Editing an antibody Fv against a Spirochaetota disulfide oxidoreductase

The target was a disulfide oxidoreductase from Spirochaetota: MEEKISREMTFQQVMERKPEAAEIMMKYGLHCIGCHISAYETVEEGARAHGISEDNIDNLLSELNKI

The starting Fv, with heavy (HC) and light (LC) chains each numbered sequentially, was: VH: QVQLVESGGNVVQPGRSLRLSCTASGFTFSSSIMHWVRQAPDKGLEWVAIIYTNPSVKFYADSVKGRFTISRDNSKDTLYLQMNSLRAEDTAVYYCAKVEFDPETGLIEEVWGQGTTVTVSS VL: DIQMTQSPSTLSASVGDRVTITCRASQSVSKNLAWYQQKPGKAPKLLIYKASTLESGVPSRFSGSGSGTEFTLTISGLQPDDFATYYCQQDYDGLTFGQGTKVEIK

Predicted starting complex, target first:
């Protein structure tokens, strides 16, 4: 599957496809990826909960799609 | 019926190793995030480690990092905790738990085993 | 580490009472907070996650509220089955539990 990583995917779904995404998400401050229930939040939901700007959500997704 | 059964708890001396197992039944094991939580005698709960549905994605509490390894064998529906360099403060009941999103209900499901007891003492 | 502090440590109440347990986080955890029930000799059971969402099969007398740093668990109409220890747990940055609140039935 070559489907792009989108903000509507959950962290669990992102990690299933791209386990190396964890380091990038930590760089953006998404420490909820080390959690259990919060792992089923969408990237958008978790980013907003951590106060990450809409522009930085776009930057995060751009980086995730390059790896 | 969803069931998790822990095993491998024992009485061991400090510095020794122990491997815990958690055998799952009644659900699709490979679709669940799994974690270990421990509870020392007469004390509260402490999270230990988590492993994602992709087995290469793992996280640990600082208190066990470098000493404990979480792993899973999805072909055997079994979760593991390898505990090396055991210390007295690792004495606890160890629980395994599953976390899964149910798309039909839109809800999280979490189920725990009954625990296995590890005692580290001279 | 985000520290979770519960109050009170122990409370005594009668069947039918309204009981409130408070959980305070050392920094904001948004709504990433869960409540667990544990009875003696048993594993913990998830009651509430995301601060206010009830787990399947949990009686509606349990409710949760709060966000940021202050959270409450409320039991409306306490039943004999509700004698237990209750833990809050954040999953915003790692996972940490509160120290627990023991609810004793008079």
């Amino acid at each position: 599957m070559e489907e792009k990583i989108s903000r509507e995917m959950t962290f669990q779904q992102v990690m299933e496809r791209k386990p190396e995404a964890a380091e990038i998400m930590m760089k953006y401050g998404l420490h909820c990826i080390g959690c259990h229930i919060s792992a089923y939040e969408t990237v958008e939901e978790g980013a907003r909960a951590h106060g990450i700007s809409e522009d930085n959500i776009d930057n995060l997704l751009s980086e995730l799609n390059k790896i | 019926q969803v069931q998790l059964v822990e095993s491998g708890g024992n009485v061991v001396q400090p510095g020794r190793s122990l491997r815990l197992s958690c055998t799952a039944s009644g659900f699709t094991f490979s679709s669940s995030i799994m974690h270990w939580v421990r509870q020392a005698p007469d004390k509260g709960l402490e999270w230990v480690a988590i492993i994602y549905t992709n087995p290469s994605v793992k996280f640990y509490a600082d208190s066990v990092k470098g000493r404990f390894t979480i792993s899973r064998d999805n072909s055997k529906d079994t979760l593991y905790l390898q505990m090396n360099s055991l210390r007295a403060e690792d004495t606890a009941v160890y629980y395994c738990a599953k976390v899964e999103f149910d798309p039909e209900t839109g809800l999280i499901e979490e189920v725990w085993g009954q625990g296995t007891t590890v005692t580290v003492s001279s | 580490d985000i520290q979770m502090t519960q109050s009170p440590s122990t409370l005594s109440a009668s069947v039918g009472d309204r009981v409130t347990i408070t959980c305070r986080a050392s920094q904001s955890v948004s709504k990433n907070l869960a409540w667990y029930q544990q009875k003696p000799g048993k594993a913990p059971k998830l009651l509430i996650y995301k601060a206010s969402t009830l787990e399947s099969g949990v009686p509606s007398r349990f409710s949760g509220s709060g966000s940021g740093t202050e959270f409450t668990l409320t039991i409306s109409g306490l039943q004999p089955d509700d004698f237990a220890t209750y833990y809050c747990q954040q999953d915003y940055d790692g996972l940490t539990f509160g120290q627990g609140t023991k609810v004793e039935i008079k």

Every structure and outcome here reflects a computed view of the interface, not a laboratory measurement.

In round 1, given methionine in place of HC Glu100, the binder was predicted to bind the target about as well as before. This CDR-H3 glutamate had only grazed target Tyr40, and methionine found no steady partner, so the side chain seemed to matter little. The starting design remained the baseline.

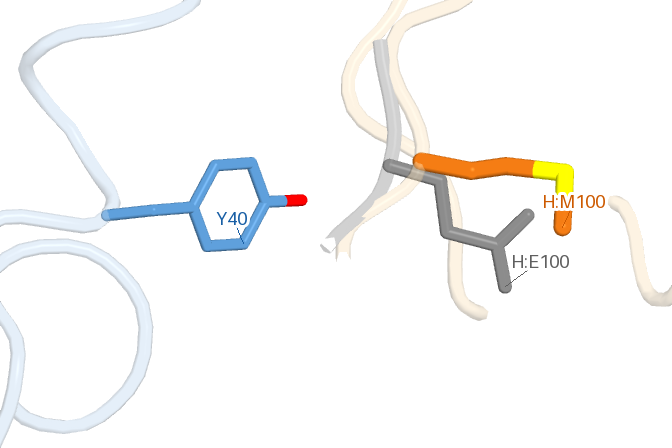
Methionine (orange) in place of HC Glu100 (gray), with target Tyr40 (blue). Here and below, any dashes link polar atoms that lie close in one sampled model; only those that persist from model to model count as bonds in the text.

In round 2, with aspartate in place of HC Ser32, threonine in place of HC Ile33 and histidine in place of LC Asp93, the modelled binder held the target less firmly. In CDR-H1, isoleucine had rested against target Gln12 and Tyr40, whereas threonine only hydrogen-bonded to Gln12, and aspartate lost serine's faint touch on Tyr40. The new histidine still lay against target His31. Lost cover on the tyrosine ring was a plausible cause, though not isolated. The edits were dropped.

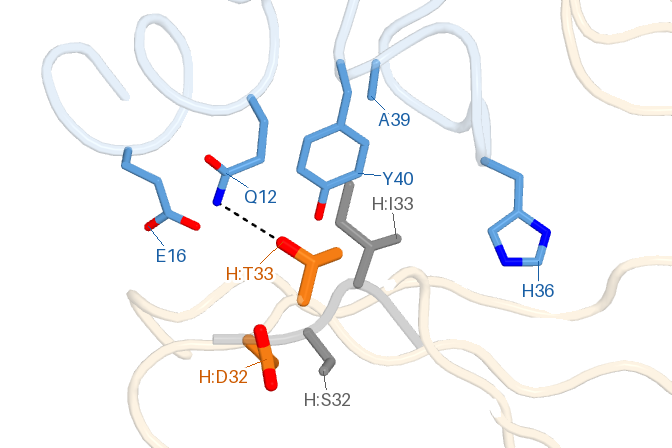
Threonine in place of HC Ile33 and aspartate in place of HC Ser32, with target Gln12 and Tyr40.

In round 3, leucine in place of HC Phe59, serine in place of LC Asn32 and threonine in place of LC Tyr92 left the predicted hold far looser than the baseline's. Leucine lay against target Cys32 and Cys35 instead of Ile33 and Gly34. Threonine lost the tyrosine's packing on target His50 and its backbone bond to target Cys32. Serine added a hydrogen bond to target Glu41, apparently too little to offset the missing aromatic rings. The baseline stood.

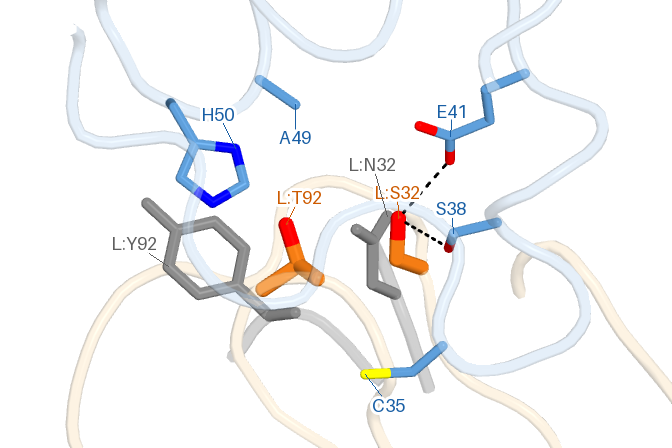
Threonine in place of LC Tyr92 and serine in place of LC Asn32, with target Ser38, Glu41 and His50.

In round 4, given leucine in place of HC Phe101 and serine in place of LC Leu95, the binder was predicted to bind better. The new leucine kept the contact with target Tyr40, while serine, in CDR-L3, largely withdrew from target Cys35 and His36. Nearby, LC Asp91 traded a hydrogen bond to target His36 for packing on Ile37, and LC Ser30 reached target Ala49. Smaller side chains may have let the loops settle, but neither edit could be credited alone. This became the baseline.

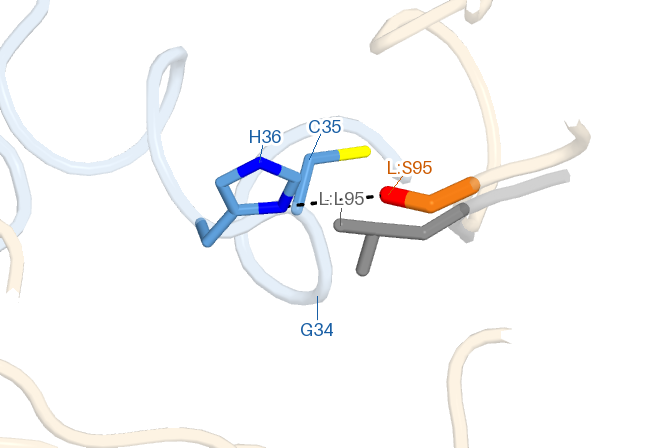
Serine in place of LC Leu95, with target Gly34, Cys35 and His36.

In round 5, with tryptophan in place of HC Tyr52 and methionine in place of HC Ile108, the modelled binder held the target far less firmly. Both kept their predecessors' contacts, and tryptophan even reached target Phe11. However, its CDR-H2 neighbour Thr53 lost its hydrogen bonds to target Gln12 and Glu16, suggesting that the larger ring disturbed the loop. Neither edit was kept.

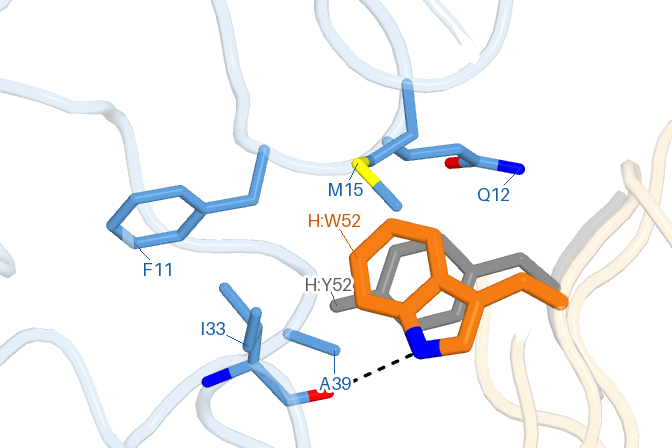
Tryptophan in place of HC Tyr52, with target Phe11, Gln12, Met15, Ile33 and Ala39.

In round 6, leucine in place of HC Phe59, valine in place of HC Glu100 and serine in place of HC Glu110 left the computed hold far looser. Leucine touched target Ile33 but no longer Gly34, and serine lost the glutamate's hydrogen bond to target His36. Valine, like the residue before it, merely brushed target Tyr40. Either loss could have mattered, and the baseline was unchanged.

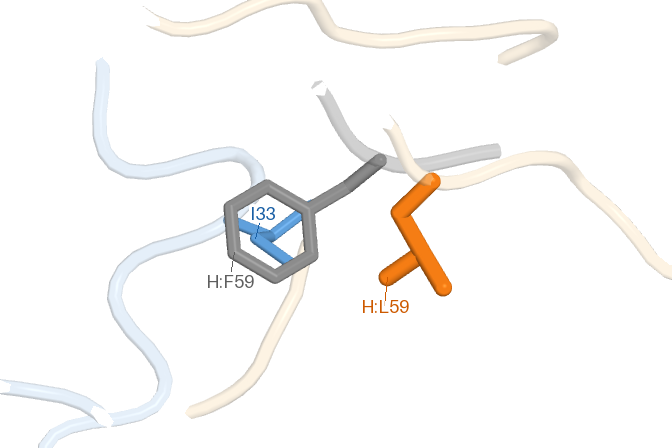
Leucine in place of HC Phe59, with target Ile33 and the old binder laid onto the new pose.

In round 7, given alanine in place of HC Ser32, the binder was expected to bind much as the baseline did. Both small residues only skimmed target Tyr40, so the hydroxyl appeared dispensable. The edit was set aside.

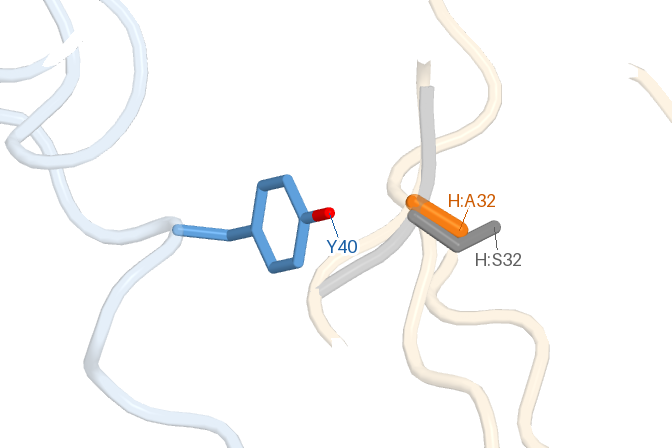
Alanine in place of HC Ser32, with target Tyr40.

In round 8, with histidine in place of LC Asn32, the modelled binder held the target about as firmly. Histidine preserved this CDR-L1 position's hydrogen bond to target Ser38 and also bonded to and lay against target Glu41. A new polar contact must repay the cost of displacing water, which may be why no gain followed. The baseline stayed.

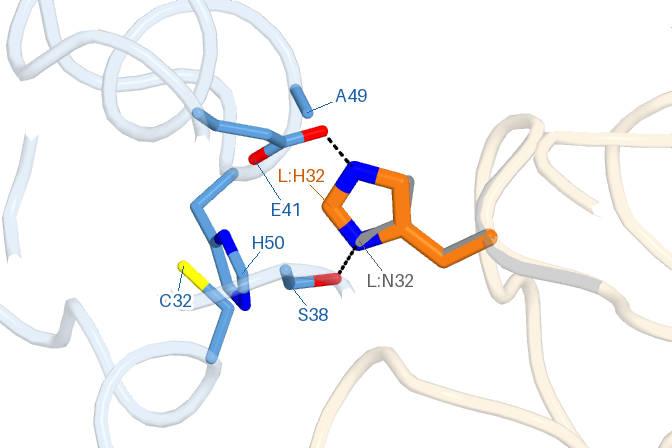
Histidine in place of LC Asn32, with target Ser38 and Glu41.

In round 9, alanine in place of HC Ile33 and tyrosine in place of HC Phe59 left the predicted hold far looser. The old residues had covered target Gln12 and Tyr40, and target Ile33 and Gly34, respectively. The edited binder could not be placed reliably on the target, so its contacts offered no explanation. Both edits were discarded.

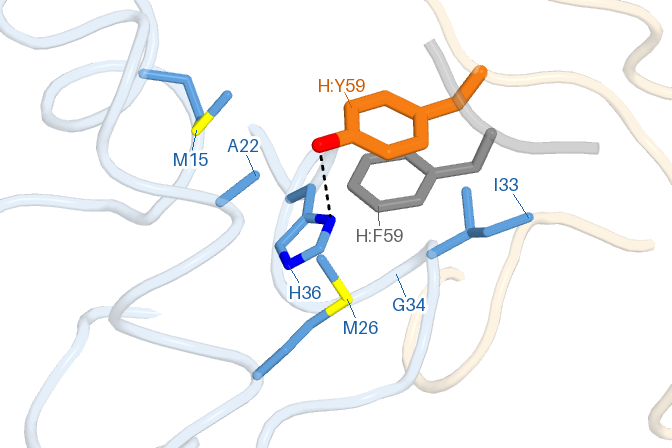
Tyrosine in place of HC Phe59, with target Met26, Ile33 and Gly34.

In round 10, given threonine in place of HC Val99, the binder was predicted to bind better. In the baseline, this CDR-H3 valine had engaged only target Tyr40. Threonine retained that packing and backbone hydrogen bond while also meeting target His36 and Ile37. It has valine's branched shape but carries a hydroxyl, which probably suited a partly polar site beside a histidine. This became the baseline.

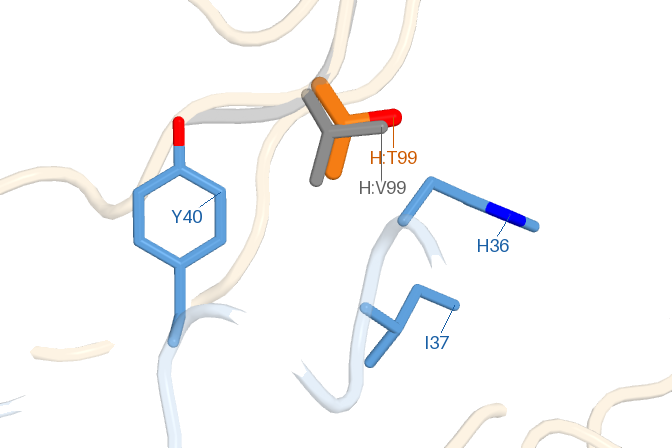
Threonine in place of HC Val99, with target His36, Ile37 and Tyr40.

In round 11, with alanine in place of HC Ser32, tyrosine in place of LC Asn32 and serine in place of LC Gly94, the modelled binder held the target more firmly. Tyrosine exchanged a hydrogen bond to target Ser38 for one to Glu41, and lay against target Glu41 and Ala49. Alanine and serine stayed marginal, near target Tyr40 and Cys35. The ring's reach was the likeliest explanation, although tyrosine was not tested alone. All three edits entered the baseline.

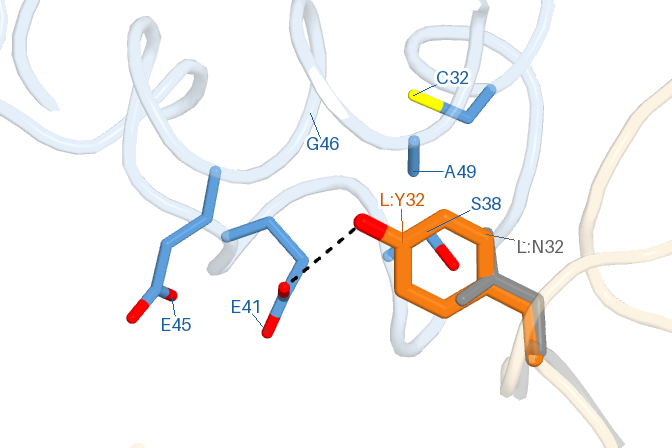
Tyrosine in place of LC Asn32, with target Ser38, Glu41 and Ala49.

In round 12, leucine in place of HC Phe59 and aspartates in place of LC Tyr49 and LC Lys50 left the computed hold far looser. Phenylalanine had by now spanned target Met26, Ile33 and Gly34, but leucine met only Ile33. LC Asp49 still touched target Ile37, whereas LC Asp50 lost the lysine's salt bridge to target Glu41. Thinner packing and repulsion between acids may both have contributed. The edits were dropped.

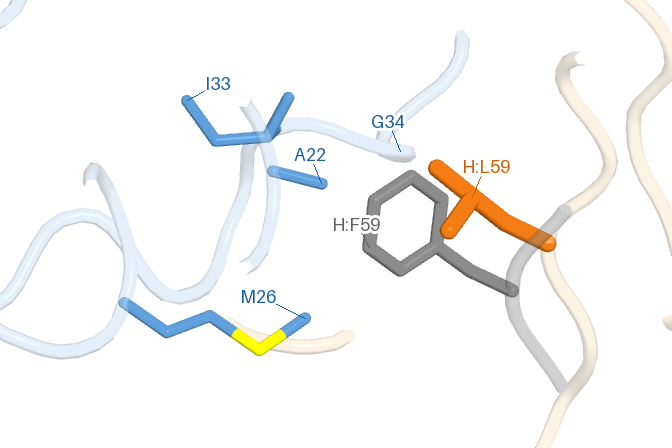
Leucine in place of HC Phe59, with target Ala22, Met26, Ile33 and Gly34.

In round 13, given methionine in place of HC Phe59, asparagine in place of HC Leu101 and valine in place of LC Tyr92, the binder was predicted to bind far worse. Methionine lost target Met26, while asparagine stayed against target Tyr40. Valine touched target His31 and His50 but lacked the earlier hydrogen bonds to target His50 and the Cys32 backbone. As in round 3, removing both rings together seemed costly. The baseline stood.

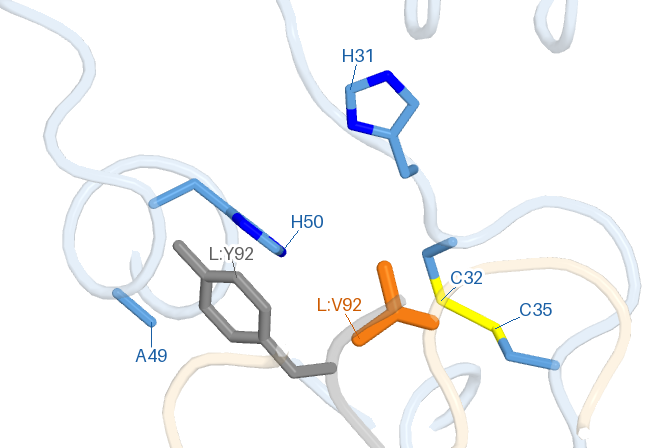
Valine in place of LC Tyr92, with target His31, Cys32 and His50.

In round 14, with aspartate in place of LC Ser30, the modelled binder held the target about as firmly as before. Either residue rested on target Ala49, whose methyl group offered the new charge no partner. The edit was not carried forward.

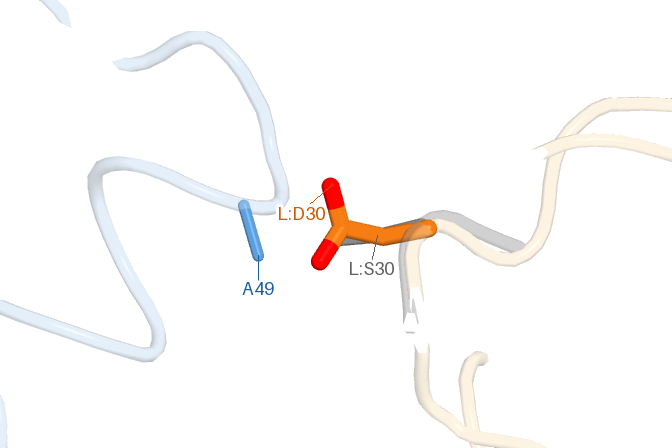
Aspartate in place of LC Ser30, with target Ala49.

In round 15, phenylalanine in place of HC Tyr52, lysine in place of LC Tyr32 and serine in place of LC Asp91 left the predicted hold looser. Lacking a hydroxyl, phenylalanine lost the bond to the backbone of target Ile33. Serine gave up aspartate's bonds to the backbone of target Ile37 and Ser38. Lysine formed a salt bridge with target Glu41 but left Ala49. The lost hydrogen bonds plausibly outweighed the new charge pair, and the baseline was retained.

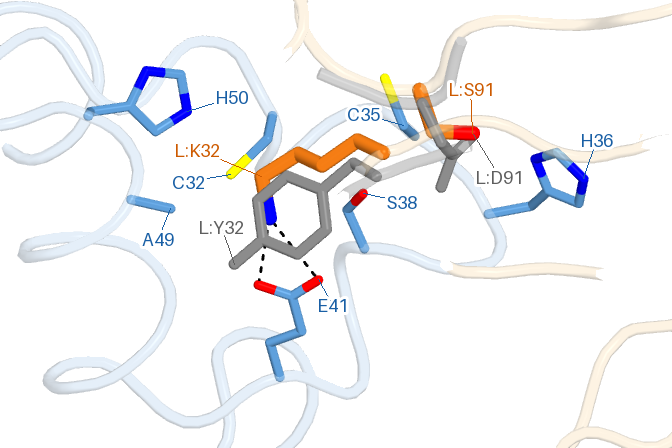
Serine in place of LC Asp91 and lysine in place of LC Tyr32, with target Cys35, Ser38, Glu41 and Ala49.

In round 16, given arginine in place of HC Ser56, phenylalanine in place of HC Leu101 and glutamate in place of LC Asp93, the binder was expected to bind about the same. Where serine had grazed target Pro19, arginine lay against it and formed a salt bridge with target Glu20, perhaps too exposed to add much. The other positions kept their contacts with target Tyr40 and His31. The baseline did not change.

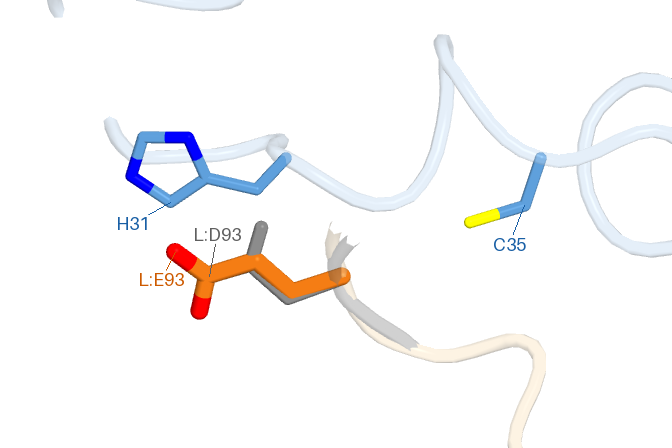
Glutamate in place of LC Asp93, with target His31 and Cys35.

The best design was therefore the baseline from round 11, carrying HC Ala32, Thr99 and Leu101 with LC Tyr32, Ser94 and Ser95. It was predicted to bind far better than the start, through a confidently modelled interface.

Its sequence was: VH: QVQLVESGGNVVQPGRSLRLSCTASGFTFSSAIMHWVRQAPDKGLEWVAIIYTNPSVKFYADSVKGRFTISRDNSKDTLYLQMNSLRAEDTAVYYCAKTELDPETGLIEEVWGQGTTVTVSS VL: DIQMTQSPSTLSASVGDRVTITCRASQSVSKYLAWYQQKPGKAPKLLIYKASTLESGVPSRFSGSGSGTEFTLTISGLQPDDFATYYCQQDYDSSTFGQGTKVEIK

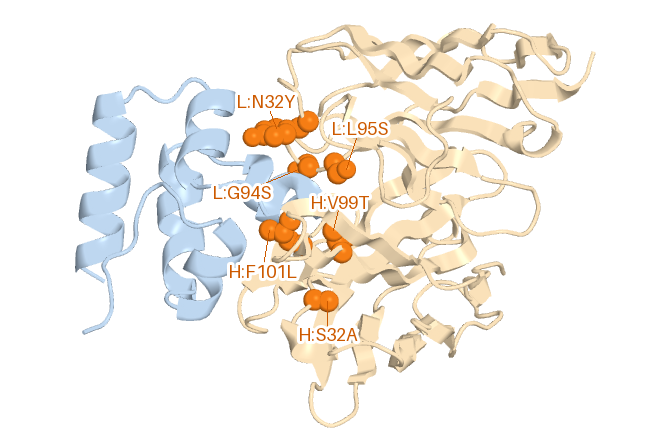
The whole final complex, with the target pale blue, the binder pale orange and side chains that differ from the start as orange spheres.

Taken together, the predictions favored a binder that surrounded the target's stretch from His31 to Glu41 with fitted rings and polar groups. They favored phenylalanine at HC 59, over target Met26, Ile33 and Gly34, and tyrosine at HC 52, bonding to the target Ile33 backbone while HC Thr53 and Asn54 engaged the helix bearing target Gln12 and Glu16. On the LC, they favored Tyr92 against target His50, Asp91 at the backbone of target Ile37 and Ser38, and Tyr32 and Lys50 beside target Glu41. Around target His36, Ile37 and Tyr40, the preferred set combined hydrophobic HC Ile33 and Ile108 with polar HC Thr99 and Glu110, while HC 101 appeared to accept leucine or phenylalanine.

The predictions disfavored designs that replaced HC Phe59, HC Tyr52 or LC Tyr92, shrank HC Ile33 or LC Asp91, or put acids at LC 49 and 50. Those edits came in groups, so their individual costs remained inferences, and only threonine at HC 99 was shown to improve predicted binding by itself. Single edits at lightly engaged positions, namely HC 32, HC 100 and LC 30, made little difference, and an extra contact did not by itself promise a tighter predicted hold.